# Designing an antibody Fv against the Hse1 VHS domain

The surface this antibody covers is built from several helices and their adjoining loops, and it mixes polar and charged side chains with small hydrophobic patches. It belongs to the VHS domain of Hse1, a class E vacuolar protein-sorting machinery protein from Schizosaccharomyces pombe.

Target sequence: ATDEKNTKEKWDVIMDACDQLSSTSGDVGRNSIKFLNKRLDTANANIQLLALTLTDAIVKNCKTSIVREISSRTFTDSLLKIASDSTTHNRVRSRIAVLVNEWAEIMKKDPNMSLMQDICEKIRKLDIVDL

Starting Fv: VH: QVQLVQSGAEVKKPGASVKVSCKASGYDFTDYEIHWVRQAPGQGLEWVGWILPWVGYIFYAQKFRGRVTMTRDTSISTAYMELSRLRSDDTAVYYCARIDPSRKGDALDYWGRGTLVTVSS VL: QAVLTQPPSVSGAPGQRVTISCTGSSSKIGRRFNFHWYQQLPGTAPKLLIYGNNYRPSGVPDRFSGSKSGTSASLAITGLQAEDEADYYCQSLASRTDGEVFGGGTQLTVL

Predicted starting complex, target first:
């Protein structure tokens, strides 16, 4: 079973992965982003907010090969689904709207990150917050 | 069963500080944000801020920044709110309440009974 | 300048339907933000009444219902009873500050 009761331990693992992502390559980086995506998909606002904070740090500080995993179809579909879901906490929805707008700007000149532009457009149409 | 038990009423003079406690039971204290909400006599509810006990993250309403400090002691499942440089218009009942982080909204689902803080000269 | 505006008071006779409005400033409340409602009986702490616009916690009678339109919300009470006499508050998130906000409250009087 997914063990959401260990939020504190899972956050520590996520933070360690961020440090490792800055210094590693290949399969470790991809698996760390898949783990982060799984945490984001968990229906728990505290986990989602911490995952978004870590994702933002990755987009802004890590190398392009890792950042491209954030613009994957699976990850971008998760962002759109959570932002669209009527049961998502207000703060989570607001954070996604703001962050996706920032990430799309960062990624806009890389054709391998074009999915972030697509979901940014869709999320803007939700009119969640003033951008 | 979830309970939030708050400390007793306080009477303070202007310029003093007050520290209100909120002891949680019946759930995993570290997983739920604790929000502080106050209500002046005859007035509505006013949000003060929150703390996430797991990591100690805090977020204060702008009105209270510089005067409020929110802390917790996870070993006794207790959250604290300290308000400094008290004024007479800080007289209110101070509530703690939690937010359920699971889906279906970000509502304050359980509340303490409140702590009356009276500031008078 | 209020972020969430409620009428100060409403009244109704037993058995009637009343509604309580919560009008959000469109510049200060996100269009997709959920609204929550609290009942405060005299001398008691607030109690969660409606969450996520229209969900009732266990123990809240189905004569209480909530709805949302854009940045505004409404609480409806049917079959009004004497014990419904209380103050009612709506709540949502202020989009610019990411702070929680309450409406000013509505005093319901049962005639």
């Amino acid at each position: 079973a997914t063990d959401e009761k260990n939020t504190k331990e899972k956050w520590d693992v996520i933070m360690d992965a961020c440090d490792q992502l800055s210094s590693t390559s290949g399969d470790v980086g991809r698996n760390s982003i898949k783990f982060l995506n799984k945490r984001l998909d968990t229906a728990n606002a505290n986990i989602q907010l911490l995952a978004l904070t870590l994702t933002d740090a990755i987009v802004k500080n890590c190398k392009t090969s890792i950042v491209r995993e954030i613009s994957s179809r699976t990850f971008t579909d998760s962002l759109l689904k959570i932002a669209s879901d009527s049961t998502t906490h207000n703060r989570v929805r607001s954070r996604i709207a703001v962050l996706v707008n920032e990430w799309a700007e960062i990624m806009k000149k890389d054709p391998n990150m074009s999915l972030m532009q697509d979901i940014c457009e869709k999320i803007r149409k939700l009119d969640i917050v003033d951008l | 069963q979830v309970q939030l038990v708050q400390s007793g009423a306080e009477v303070k003079k202007p310029g003093a500080s007050v520290k209100v406690s909120c002891k949680a039971s019946g759930y995993d204290f570290t997983d739920y944000e604790i929000h502080w909400v106050r209500q002046a006599p005859g007035q509505g509810l006013e949000w003060v801020g929150w703390i996430l006990p797991w990591v100690g993250y805090i977020f204060y309403a702008q009105k209270f920044r510089g005067r409020v400090t929110m802390t917790r002691d996870t070993s006794i499942s207790t959250a604290y709110m300290e308000l400094s440089r008290l004024r007479s218009d800080d007289t209110a009942v101070y509530y703690c309440a939690r937010i359920d982080p699971s889906r279906k909204g970000d509502a304050l689902d359980y509340w303490g009974r409140g702590t009356l803080v009276t500031v008078s000269s | 300048q209020a972020v969430l505006t409620q009428p100060p008071s409403v009244s109704g006779a037993p058995g009637q339907r009343v509604t309580i409005s919560c009008t959000g400033s469109s510049s200060k409340i996100g269009r997709r933000f959920n609204f929550h409602w609290y009942q405060q009986l005299p001398g008691t702490a607030p109690k969660l009444l409606i969450y996520g616009n229209n969900y009732r916690p266990s123990g809240v009678p189905d004569r209480f219902s909530g709805s949302k339109s854009g940045t505004s919300a409404s609480l409806a009470i049917t079959g009004l009873q004497a014990e419904d006499e209380a103050d009612y508050y709506c709540q949502s998130l202020a989009s610019r500050t990411d702070g929680e906000v309450f409406g000013g409250g509505t005093q319901l009087t049962v005639l």

Every structure and binding effect described here is computed rather than measured. Residues are numbered sequentially along each chain, not by an antibody scheme. Each candidate is made from the template, the best design so far, and compared with it.

## 1. Heavy-chain Trp54→Phe

Problem: What does heavy-chain Trp54→Phe do in CDR-H2?

Solution: It scores level with the template and is not kept. Tryptophan rests on target Leu50, whereas phenylalanine lies against target Thr7, Lys8 and Trp11. The smaller ring seems to trade one patch for another of similar value.

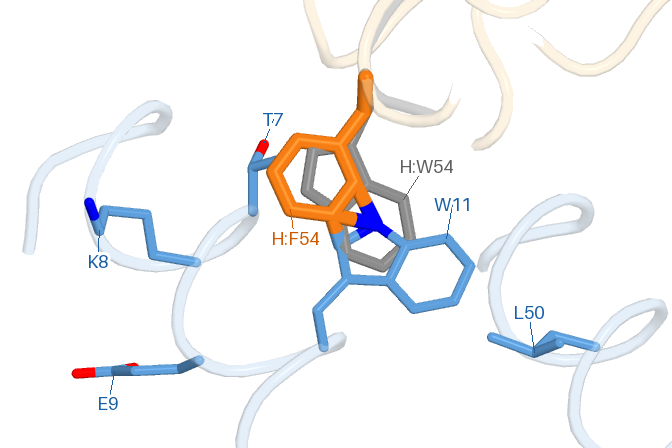
Heavy-chain Trp54→Phe, with the old side chain gray, the new one orange, and target Thr7, Lys8, Trp11 and Leu50 blue. In every panel, a dashed line is a polar contact in that particular model; the text follows the consensus of the predictions, so the two can differ.

## 2. Heavy-chain Tyr57→Met and light-chain Phe33→Leu

Problem: How does heavy-chain Tyr57→Met in CDR-H2 fare alongside light-chain Phe33→Leu in CDR-L1?

Solution: The pair scores below the template and is dropped. The tyrosine only grazes target Leu50, but the phenylalanine covers target Asn90, Ser94, Ile128 and Val129. The candidate cannot be placed reliably, and neither lost ring can be singled out as the cause.

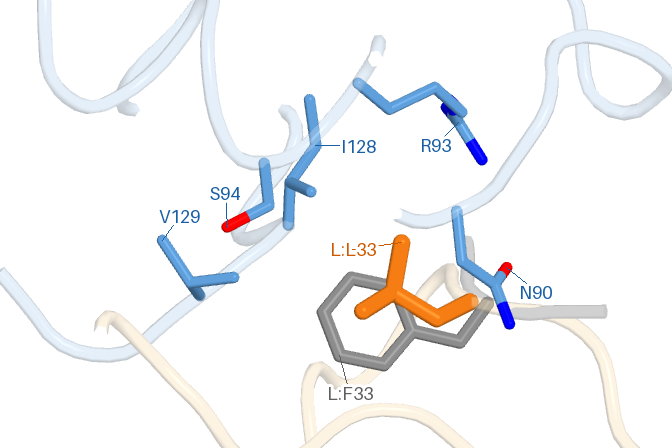
Light-chain Phe33→Leu with target Asn90, Ser94, Ile128 and Val129.

## 3. Heavy-chain Leu52→Ile and light-chain Phe33→Leu

Problem: What if light-chain Phe33→Leu comes with heavy-chain Leu52→Ile in CDR-H2?

Solution: This pair is predicted to stabilize the complex, and both substitutions enter the template. Isoleucine sits against target Asn46, as its predecessor does. The new leucine retains only target Asn90 among the ring's partners, while light-chain Asp98 gains a salt bridge to target Arg95. That bridge may help, but the credit belongs to the pair.

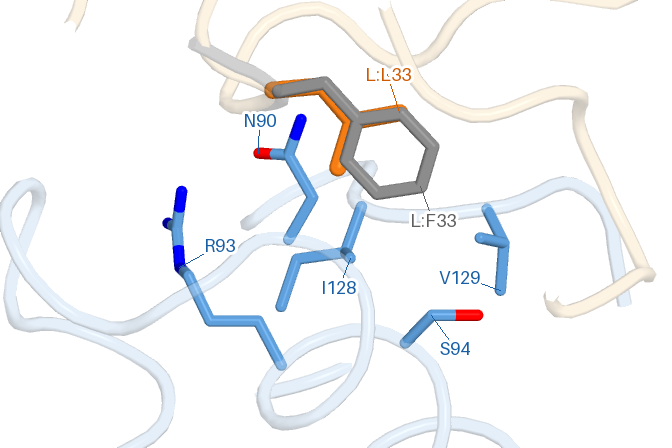
Light-chain Phe33→Leu beside target Asn90, Ser94, Ile128 and Val129.

## 4. Heavy-chain Tyr57→Met

Problem: What does heavy-chain Tyr57→Met do alone?

Solution: The score hardly moves, so the template stands. Both side chains lean on target Leu50, suggesting that a flexible hydrophobic chain serves as well as a ring. Elsewhere, new hydrogen bonds may offset the loss of contacts such as the bridge to target Arg95.

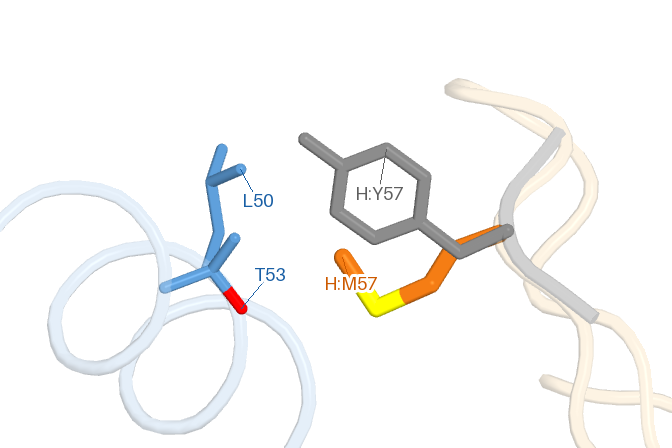
Heavy-chain Tyr57→Met near target Leu50 and Thr53, with the old binder overlaid on the new pose.

## 5. Light-chain His36→Ser

Problem: How does CDR-L1 respond to light-chain His36→Ser?

Solution: The candidate scores far below the template and is discarded. Histidine only brushes target Asn90, yet serine leaves no dependable model of the complex. So slight a contact does not explain the loss; the ring may support the antibody's own loops.

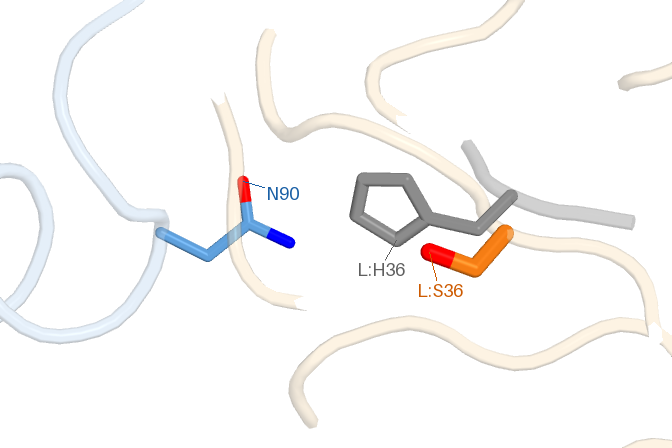
Light-chain His36→Ser with target Asn90.

## 6. Heavy-chain Asp31→Gly and light-chain Leu33→Phe

Problem: What follows from heavy-chain Asp31→Gly in CDR-H1 plus the reversion light-chain Leu33→Phe?

Solution: Predicted stability is about unchanged, and neither is adopted. Aspartate scarcely reaches target Asn46, while glycine's backbone hydrogen-bonds to target Lys5 and Thr7. Phenylalanine recovers target Ser94, Ile128 and Val129. Added contacts do not necessarily raise the score.

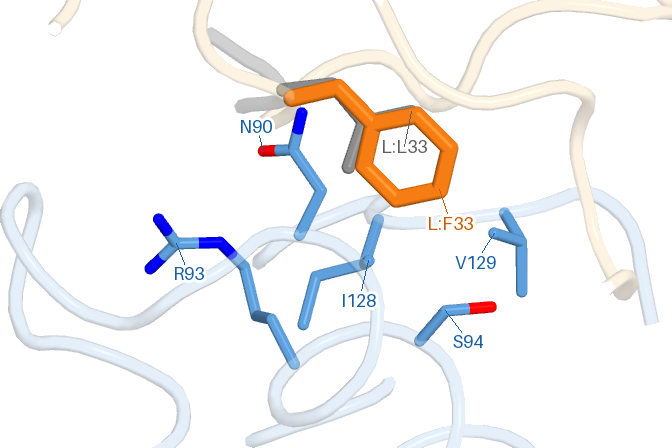
Light-chain Leu33→Phe with target Asn90, Ser94, Ile128 and Val129.

## 7. Heavy-chain Asp106→Gln

Problem: What is the effect of heavy-chain Asp106→Gln in CDR-H3?

Solution: It is predicted to destabilize the complex, so aspartate stays. Aspartate nestles against target His89 and Asn90 and hydrogen-bonds to the latter's backbone. Glutamine keeps only the histidine contact, probably because a longer, neutral side chain fits this backbone site less well.

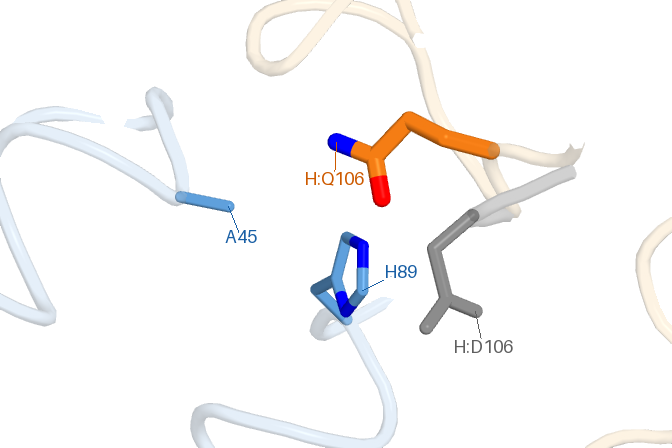
Heavy-chain Asp106→Gln near target Ala45 and His89, with the old binder overlaid on the new pose.

## 8. Heavy-chain Gly105→Thr

Problem: How does the neighboring substitution, heavy-chain Gly105→Thr, fare?

Solution: The candidate scores above the template and replaces it. Glycine's backbone hydrogen-bonds to target Thr87 and His89, whereas threonine barely meets that histidine in this model. The contacts do not account for the gain. One possibility is that a branched residue restrains CDR-H3 in a useful shape.

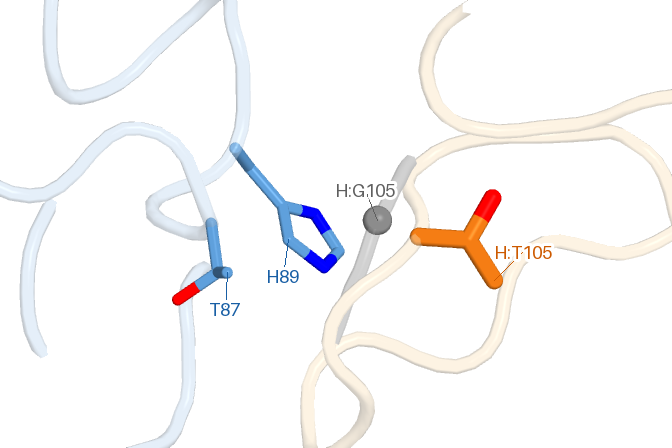
Heavy-chain Gly105→Thr with target Thr87 and His89.

## 9. Heavy-chain Tyr57→Met

Problem: What does heavy-chain Tyr57→Met do on this template?

Solution: It again scores about even and is left out. Methionine turns a glancing contact with target Leu50 into closer packing, and heavy-chain Arg65 gains a salt bridge to target Asp3, with no net predicted benefit.

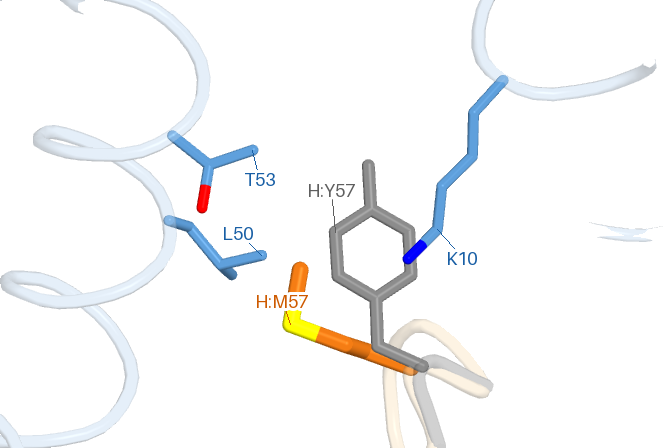
Heavy-chain Tyr57→Met near target Lys10, Leu50 and Thr53, with the old binder overlaid on the new pose.

## 10. Light-chain Gly99→Ser

Problem: What happens with light-chain Gly99→Ser in CDR-L3?

Solution: Serine is predicted to stabilize the complex and is carried forward. Glycine has no consistent target contact, and serine merely skims target Arg91. That arginine, however, switches its salt bridge from heavy-chain Glu33 to light-chain Asp98, and light-chain Ser95 settles against target Val129. The new serine may act indirectly, by positioning its loop.

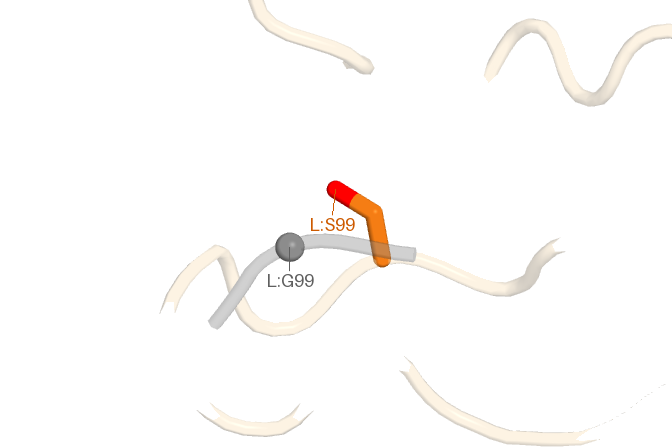
Close-up of light-chain Gly99→Ser.

## 11. Heavy-chain His35→Tyr and light-chain Asp98→Leu

Problem: How do heavy-chain His35→Tyr in CDR-H1 and light-chain Asp98→Leu in CDR-L3 combine?

Solution: Together they score far below the template and are rejected. Histidine lightly touches target Arg91, while aspartate forms salt bridges with target Arg91 and Arg95. Leucine cannot balance those charges, and tyrosine may crowd its surroundings. No trustworthy pose emerges, and either substitution could be responsible.

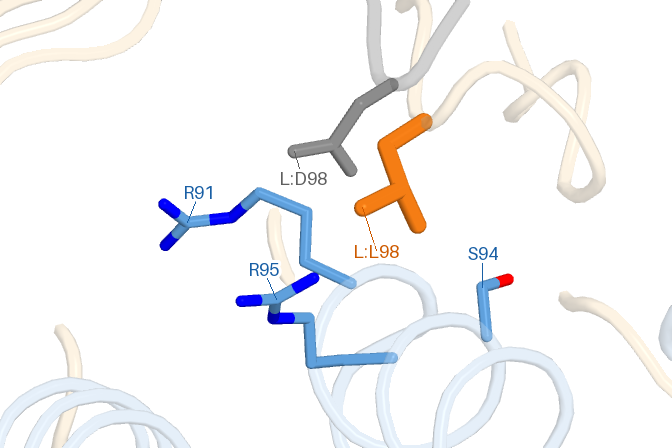
Light-chain Asp98→Leu with target Arg91, Ser94 and Arg95.

## 12. Light-chain Asn34→Pro

Problem: What does light-chain Asn34→Pro do in CDR-L1?

Solution: It is predicted to destabilize the complex severely and is dropped. Asparagine hydrogen-bonds to the backbone of target Ser86 and, through its own backbone, to target Asn90. The new pose is uncertain, but proline lacks a backbone NH and restricts the loop, which could disrupt both bonds.

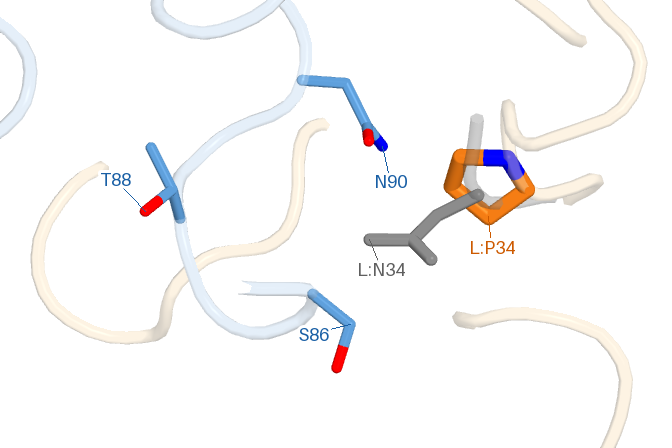
Light-chain Asn34→Pro with target Ser86, Thr88 and Asn90.

## 13. Heavy-chain Lys104→Phe and Thr105→Gly

Problem: How does CDR-H3 respond to heavy-chain Lys104→Phe with the reversion Thr105→Gly?

Solution: The candidate falls far below the template, which stays. Lysine lies along target Thr87, and threonine's backbone now hydrogen-bonds to target His89; their replacements yield no reliable pose. Restoring glycine undoes an earlier gain, and phenylalanine may suit this polar loop poorly, though its share is not isolated.

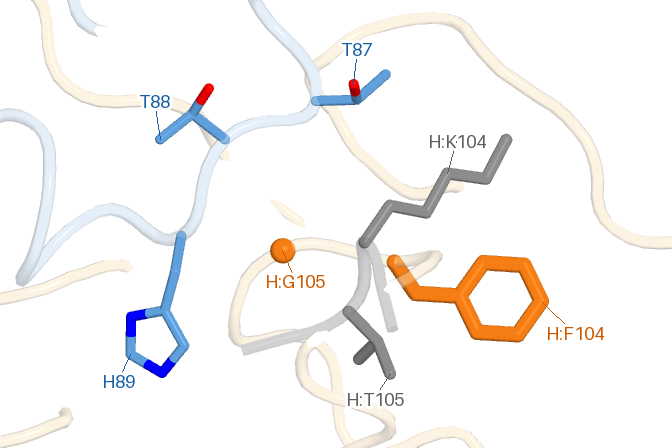
Heavy-chain Lys104→Phe and Thr105→Gly with target Thr87, Thr88 and His89.

## 14. Light-chain Asn34→Ser

Problem: What is the result of light-chain Asn34→Ser?

Solution: It scores on a par with the template and is not adopted. Serine loses the bond to target Ser86 but keeps the backbone bond to target Asn90. Set beside proline, this suggests that the backbone matters more here than the side-chain amide.

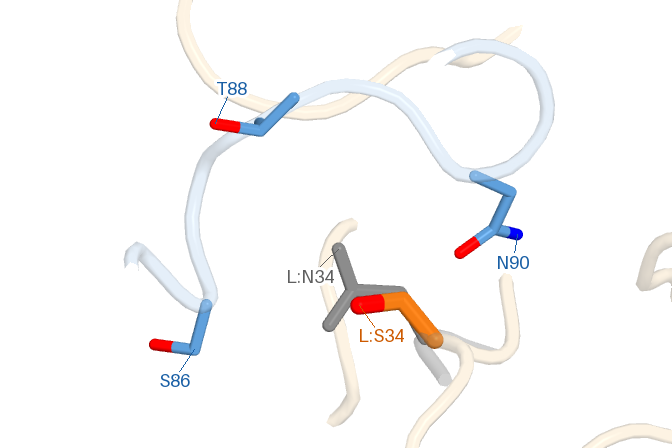
Light-chain Asn34→Ser with target Ser86, Thr88 and Asn90.

## 15. Light-chain Arg32→His

Problem: How does light-chain Arg32→His fare in CDR-L1?

Solution: The prediction is essentially unchanged, and arginine remains. Histidine preserves the backbone bond to target Arg93 and both the hydrogen bond and the packing with target Leu126. Arginine's length and full charge appear dispensable.

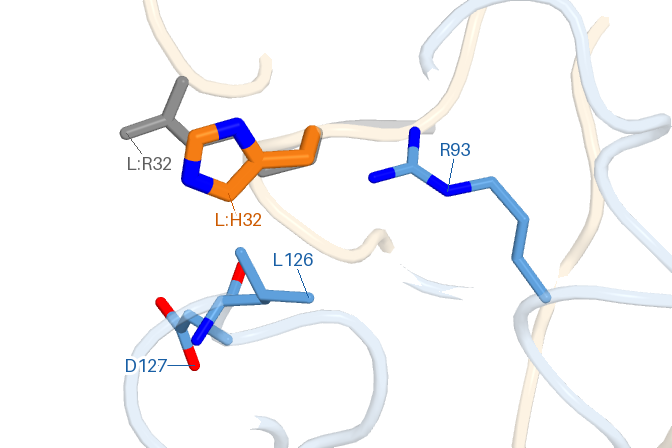
Light-chain Arg32→His with target Arg93, Leu126 and Asp127.

## 16. Heavy-chain Glu33→Asn and light-chain Arg32→Asn

Problem: What comes of heavy-chain Glu33→Asn in CDR-H1 with light-chain Arg32→Asn?

Solution: The pair scores below the template and is set aside. The hydrogen bonds at both positions survive, but the heavy-chain site loses packing against target Asn46 and the light-chain site against target Leu126. Heavy-chain Trp54 and Val55 also leave target Leu50. Shorter side chains plausibly loosen the fit, though neither is tested alone.

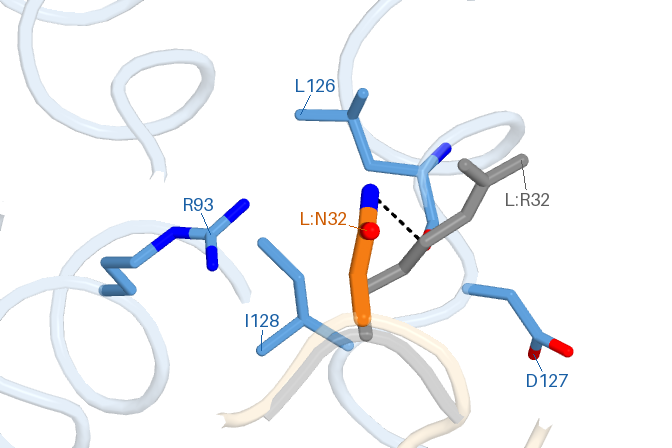
Light-chain Arg32→Asn with target Arg93, Leu126, Asp127 and Ile128.

## 17. Heavy-chain His35→Gln

Problem: What does heavy-chain His35→Gln do in CDR-H1?

Solution: Strong destabilization is predicted, so histidine stays. Both residues hardly reach target Arg91. Nearby, heavy-chain Glu33 abandons target Asn46 for a salt bridge to that arginine, and heavy-chain Trp50 loses target Leu49. The histidine ring may help organize these neighbors.

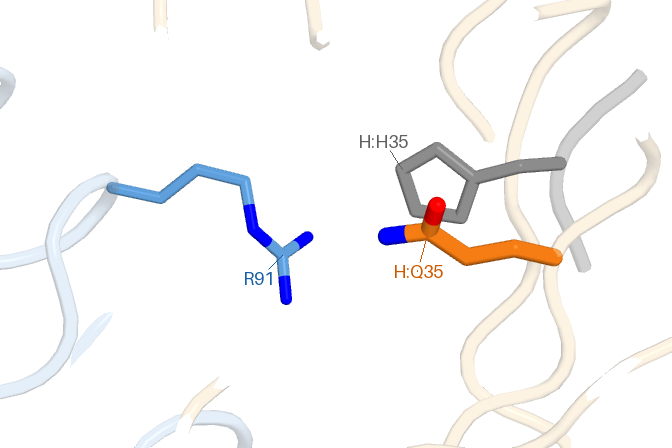
Heavy-chain His35→Gln with target Arg91.

## 18. Heavy-chain Gly56→Asp

Problem: How does CDR-H2 respond to heavy-chain Gly56→Asp?

Solution: The candidate roughly ties with the template and is not kept. Glycine grazes target Thr7 and aspartate grazes target Asn6, so this position seems peripheral enough to accept a charge.

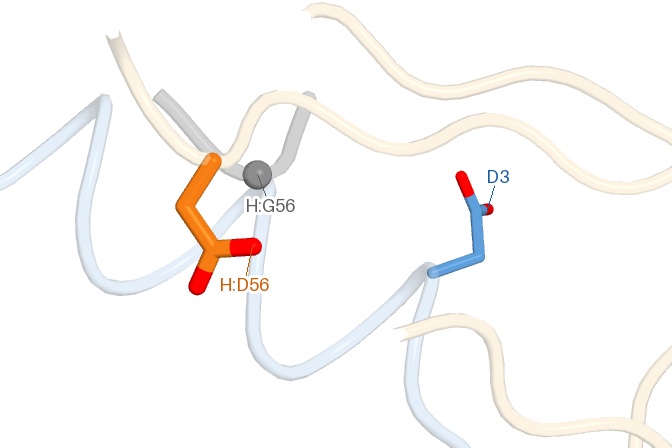
Heavy-chain Gly56→Asp with target Asp3.

## The final design

Candidate 10 is the best overall, carrying heavy-chain Leu52→Ile and Gly105→Thr with light-chain Phe33→Leu and Gly99→Ser. It scores far above the starting Fv, and its interface is predicted with moderate confidence.

Final Fv: VH: QVQLVQSGAEVKKPGASVKVSCKASGYDFTDYEIHWVRQAPGQGLEWVGWIIPWVGYIFYAQKFRGRVTMTRDTSISTAYMELSRLRSDDTAVYYCARIDPSRKTDALDYWGRGTLVTVSS VL: QAVLTQPPSVSGAPGQRVTISCTGSSSKIGRRLNFHWYQQLPGTAPKLLIYGNNYRPSGVPDRFSGSKSGTSASLAITGLQAEDEADYYCQSLASRTDSEVFGGGTQLTVL

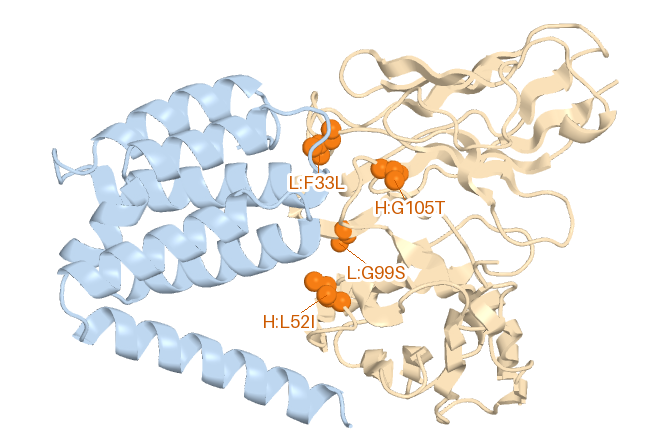
The final complex, with the target pale blue, the binder pale orange, and side chains that differ from the start as orange spheres.

## What this target wants from a binder

The predictions favor a polar grip on target Ser86 through Arg95. Heavy-chain Asp106 supplies a short acid for the backbone of target Asn90, and light-chain position 34 offers a backbone hydrogen bond with either asparagine or serine. Light-chain Asp98 pairs with target Arg91 and Arg95, and light-chain Glu100 also meets the former.

Around this center, the models favor side chains large enough to pack. Heavy-chain Glu33, Ile52 and Pro101 surround target Asn46, while arginine or histidine at light-chain position 32 covers target Leu126. Threonine at heavy-chain 105 and serine at light-chain 99 score above glycine, perhaps by shaping their loops. Heavy-chain positions 54, 56 and 57 tolerate the single substitutions tried.

The predictions argue against proline at light-chain 34, glutamine at heavy-chain 106, and replacing heavy-chain His35 or light-chain His36, however little these histidines touch the target. Hydrophobic replacements for light-chain Asp98 and heavy-chain Lys104 also look risky, although that evidence comes only from paired substitutions.